# Designing a minibinder for an archaeal DUF6036 domain-containing protein

Target sequence: MRTMEEILKDVCSYLNSKGIDYVLIGGIAVIAYGNPRTTVDIDIIIQLEKEDIKEFAEFLKSEGFFSDPHDLKKALDEKSHFTAEMKDTLFRIDLKGVYSKNDRRTMNNRKKIEFEGIPMFIASPEDTIAHKLLYGSEQDINDAEGIYIRQLKRLNISYLKKICKEMNVEEDLDKMQKKLNDVLNEMGEDT

Starting binder: RKRTYEEKRAFFSFFFLFFLKFFGAIINADDDDDDDDEYYNLIIREAREEFEEMMLKEWRRRQ

All structures and outcomes here are computed by a structural model and remain unverified by experiment.

## 1. D30F

What does D30F, in the binder's first helix, do to the starting design?

Prediction: It is computed to be favorable. D30 forms salt bridges with target K111 and R154; F30 rests against both and makes a backbone hydrogen bond to R154. Their long hydrocarbon stems may suit an aromatic ring. This variant becomes the parent, the best design so far, on which further swaps are made.

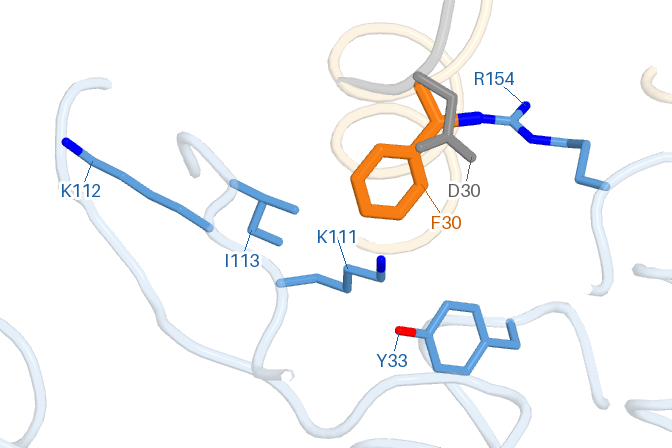
D30F, with the old side chain gray, the new one orange, and target residues including K111, I113 and R154 blue. Each close-up shows one of several predicted models, with close polar atoms joined by dashes; the text counts only contacts that most of the models share.

## 2. K21Q/F51V

How does K21Q/F51V, one swap in each helix, compare with the parent?

Prediction: It ranks far lower, with no reliable binding pose. Glutamine lacks the charge behind K21's salt bridges to target E5 and E116, and valine is smaller than the ring covering target P36 and T38. Either loss could matter. The parent stays.

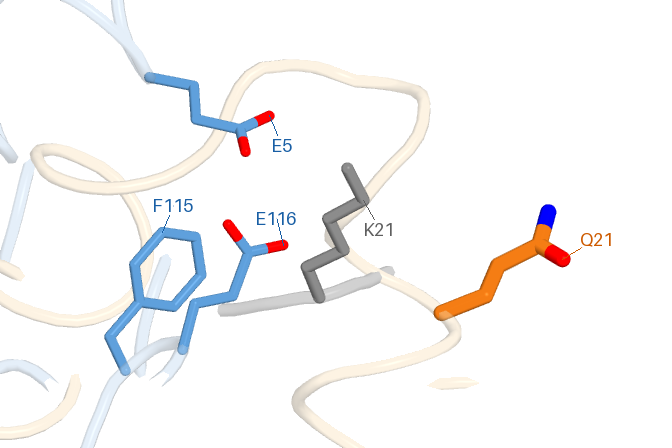
K21Q, overlaid on the parent's pose, near target E5, F115 and E116.

## 3. F19H/Y39G

What follows from F19H/Y39G?

Prediction: Predicted affinity decreases sharply, and the binder's placement becomes uncertain. In the parent, F19 lies on target G34 and P36, while second-helix Y39 contacts target R150 and hydrogen-bonds to the I149 backbone. Histidine adds polarity and glycine removes a side chain, so both patches may suffer. Neither swap is kept.

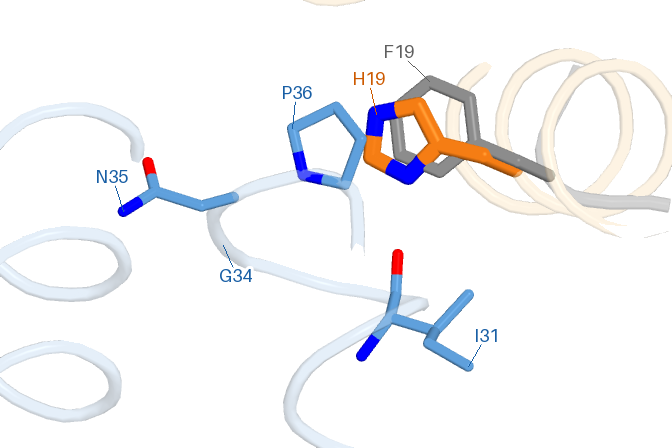
F19H beside target I31, G34, N35 and P36.

## 4. A10G/F15R/F19H/A25N

How does the first helix respond to A10G/F15R/F19H/A25N?

Prediction: The variant is predicted to bind far worse and is dropped. No dependable pose emerges. The parent's A10 only grazes target M1, but F15 meets target M4, I31, T38 and T39, F19 covers target G34 and P36, and A25 touches target F115. Added polarity may disrupt this packing, and glycine may loosen the helix.

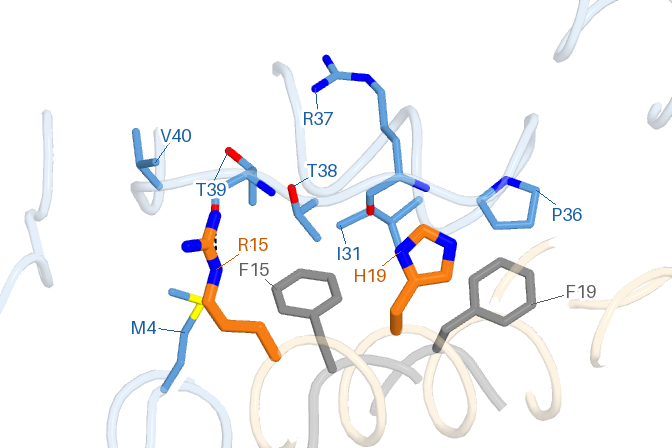
F15R/F19H among target M4, I31 and P36 through V40.

## 5. F15Q

What happens with F15Q alone?

Prediction: It ranks about the same, so the parent stays. Q15 gives up target M4 and I31 but keeps T38 and hydrogen-bonds to the T39 backbone, while binder F18 and F19 pick up target I31. These gains plausibly offset the lost packing.

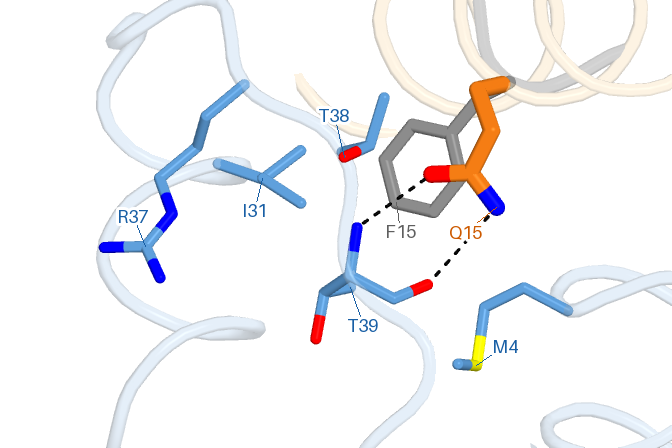
F15Q with target M4, I31, T38 and T39.

## 6. F22L/I26V

What is the effect of F22L/I26V in the first helix?

Prediction: The pair is predicted to strengthen binding and joins the parent. L22 keeps target A32 and F115, gains I31, and loses L8, I28, I113 and I122. V26 retains target A32, Y33 and I113. Binder F18 and F19 also reach target I31, suggesting that smaller nonpolar side chains let the helix settle better, though neither swap is tested alone.

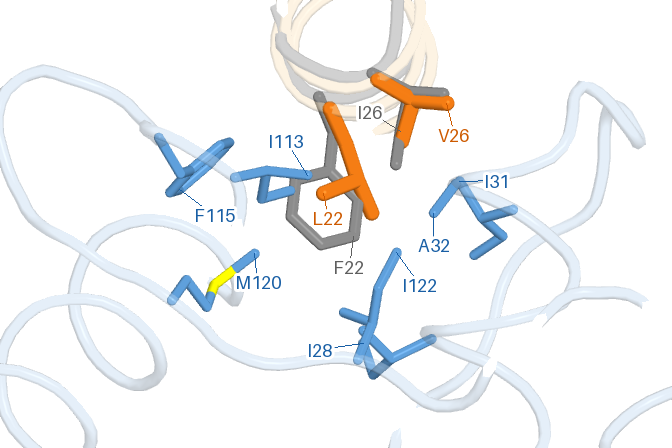
F22L/I26V facing target I31, A32, I113 and F115.

## 7. A47S

Does A47S, in the second helix, change the ranking?

Prediction: The variant ranks lower and is set aside. Both residues touch target P36, so the contacts do not explain the drop. A hydroxyl may be costly to bury against proline's nonpolar ring.

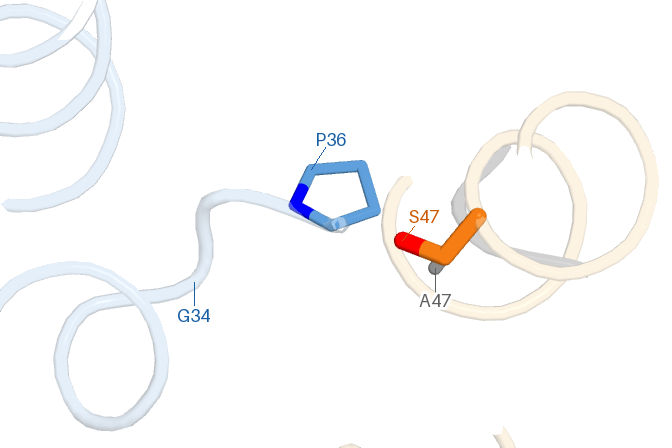
A47S near target G34 and P36.

## 8. A25V/D36Q

How does A25V/D36Q fare?

Prediction: It is computed to be strongly unfavorable, leaving the parent unchanged. V25 contacts target I113 as alanine does, but second-helix Q36 only brushes target K153, where D36 forms a salt bridge. The lost charge pair is a plausible cause, as is valine's poorer fit to a helix.

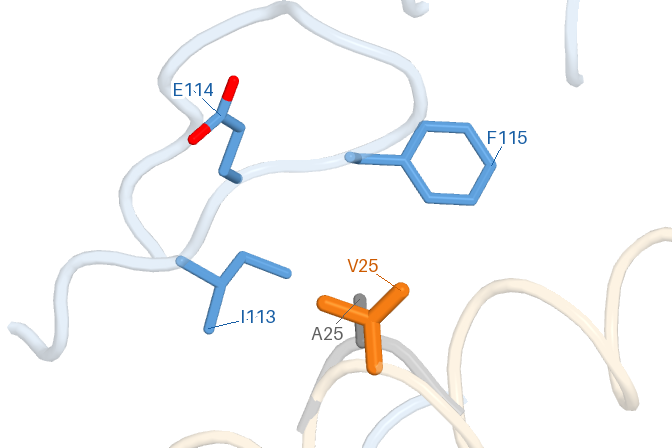
A25V beside target I113, E114 and F115.

## 9. F19M

What does F19M do in the first helix?

Prediction: Predicted affinity decreases, and F19 stays. Methionine keeps target I31 and P36 but trades G34 and N35 for R37. A flat ring may cover this target loop better than a flexible chain.

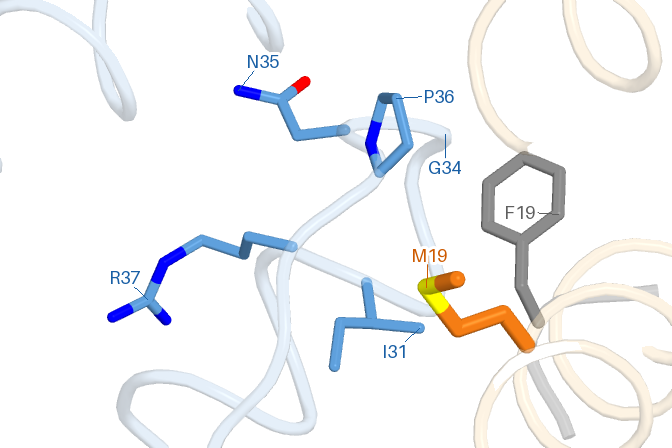
F19M against target I31 and G34 through R37.

## 10. F11N/F15I/V26L/A29W

Where does F11N/F15I/V26L/A29W rank?

Prediction: It ranks far lower, lacks a trustworthy pose and is discarded. The parent's F11 and F15 lie along the target loop around T38, while V26 and A29 meet target I113. Lost ring packing or crowding near I113 could be responsible; the swaps cannot be separated.

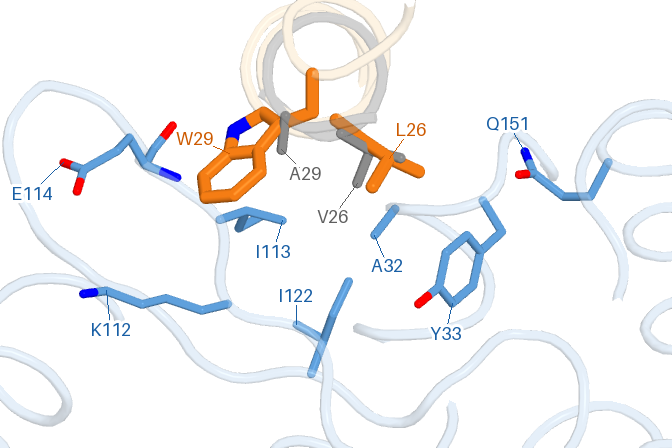
V26L/A29W near target A32, Y33 and I113.

## 11. F18Y

What comes of F18Y, midway along the first helix?

Prediction: It is predicted to weaken binding greatly and is not kept. The model cannot place this variant reliably. F18 sits among target M4, E5, L8, I28, I31 and F115, a mostly nonpolar pocket that may lack room or a partner for tyrosine's hydroxyl.

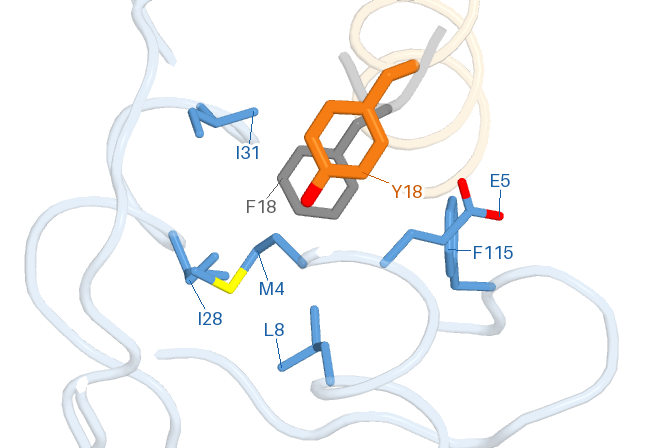
F18Y amid target M4, L8, I28, I31 and F115.

## 12. F18L

What comes of F18L at the same site?

Prediction: This variant is predicted to bind better and becomes the parent. L18 keeps target M4, E5 and F115 while losing L8, I28 and I31, so contacts alone do not explain the gain. Leucine is compact, nonpolar and comfortable in helices, and may fit more easily than either ring.

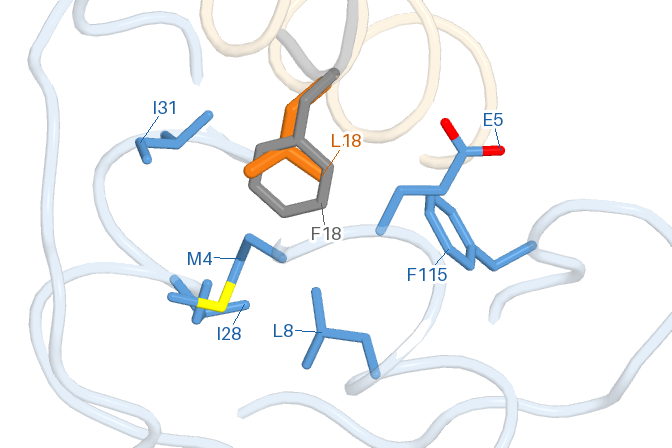
F18L amid target M4, E5, L8 and F115.

## 13. F23M/I43L

How does F23M/I43L affect the design?

Prediction: Predicted affinity decreases steeply, so the parent stands. F23 rests on target Y33 and G34, whereas M23 only skims target A32 and R150. Second-helix L43 preserves the contact with target R150. That points toward the lost ring, without isolating it.

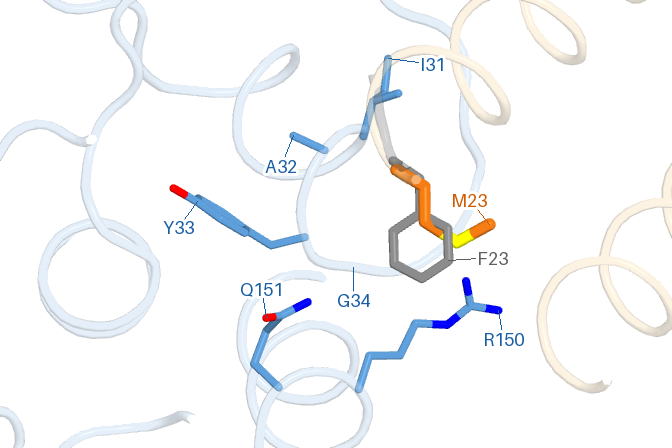
F23M near target A32, Y33, G34 and R150.

## 14. M54Y

What does M54Y bring to the second helix?

Prediction: The swap is computed to be unfavorable and is dropped. Y54 hydrogen-bonds to target T38 but abandons methionine's contact with target P36, which binder E50 also loses. The new bond apparently does not repay the lost packing.

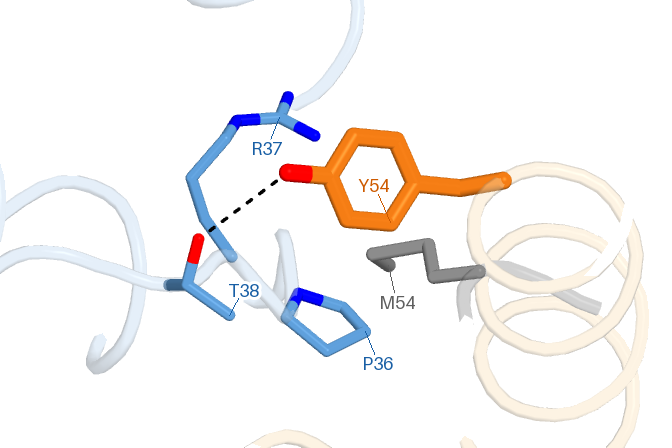
M54Y beside target P36, R37 and T38.

## 15. F12Y/Y39E

How does F12Y/Y39E compare with the parent?

Prediction: It is predicted to bind worse, and the parent remains. Y12 touches target T38 as F12 does. E39 loses tyrosine's hydrogen bond to the target I149 backbone and scarcely reaches K153, while binder Y40 loses its bond to target R154. These losses may contribute, although F12Y could too.

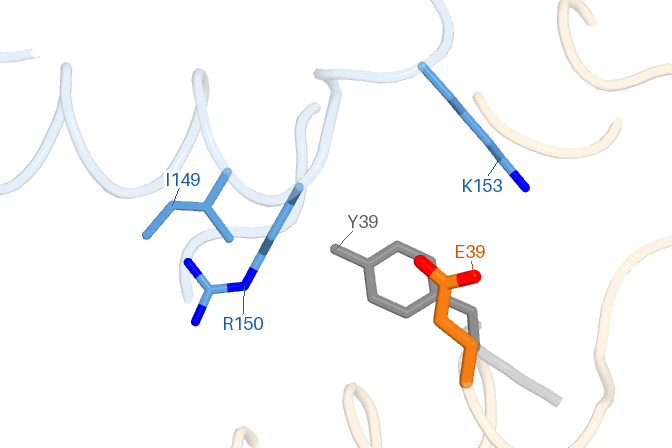
Y39E with target I149, R150 and K153.

## 16. K21R/A25F

What results from K21R/A25F?

Prediction: The pair ranks far lower, gives no settled pose and is not carried forward. Arginine keeps the charge that K21 offers target E5 and E116 but changes its geometry. Phenylalanine may crowd target I113, which A25 already touches. Either could upset the fit.

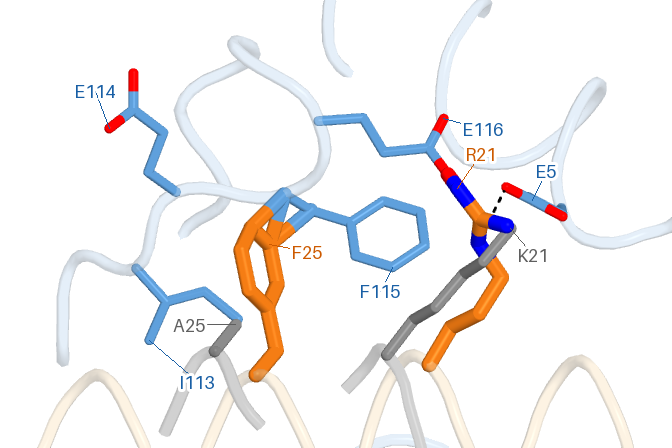
K21R/A25F facing target E5, I113, F115 and E116.

## 17. R1M/F15Q/D33G/N41E

What is the effect of R1M/F15Q/D33G/N41E?

Prediction: Predicted affinity increases, and all four swaps are kept. Q15 retains F15's contact with target T38 and hydrogen-bonds to the T39 backbone. Binder F11 gains target V40, and L22 gains target I28. Binder positions 1 and 33, in loops, and 41, in the second helix, make no lasting target contact before or after. F15Q alone is neutral on an earlier parent, so the source of the gain is unresolved.

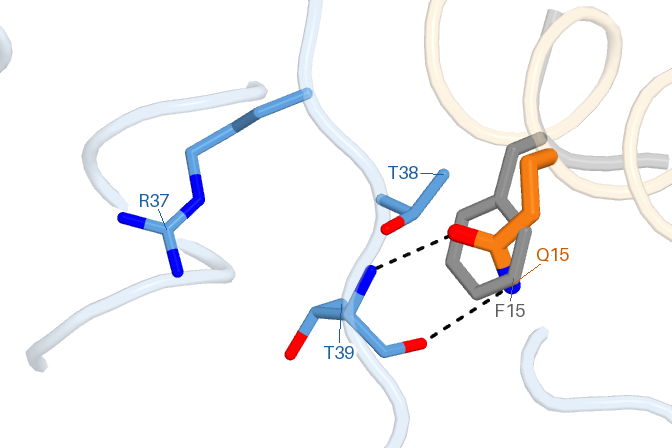
F15Q beside target R37, T38 and T39.

## The best design

Variant 17 ranks highest, far above the start, and carries R1M/F15Q/F18L/F22L/I26V/D30F/D33G/N41E.

Final binder: MKRTYEEKRAFFSFQFLLFLKLFGAVINAFDDGDDDDEYYELIIREAREEFEEMMLKEWRRRQ

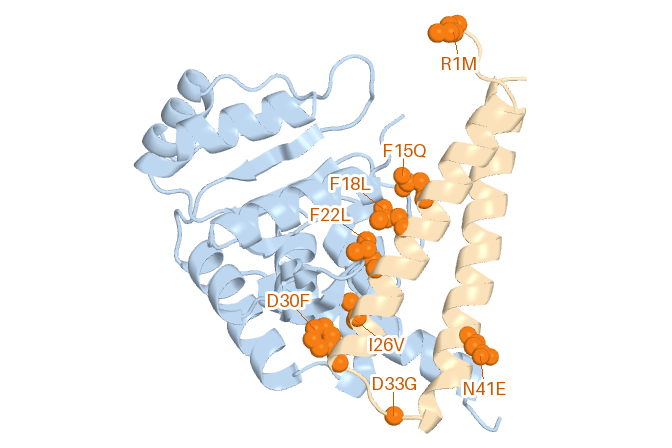
The final complex, with the target pale blue, the binder pale orange, and side chains that differ from the start as orange spheres.

## What this target wants

The predictions favor a largely nonpolar first helix, with compact L18, L22 and V26 against the target surface formed by M4, I31, A32, I113 and F115. They favor rings nearby: binder F19 and F23 over target Y33 through P36, and F30 against target K111 and R154. Binder position 15 accepts phenylalanine or a glutamine that bonds to the target backbone.

The preferred design also keeps binder A47 and F51 on target P36, and salt bridges from K21 to target E5 and E116 and from D36 to target K153. Support for binder positions 21, 22, 23, 26, 36 and 51 comes only from combined swaps.

The predictions disfavor added hydroxyls at binder positions 18 and 47, methionine at 19 and tyrosine at 54. Every variant that enlarges binder A25 also ranks far lower, though always alongside other swaps.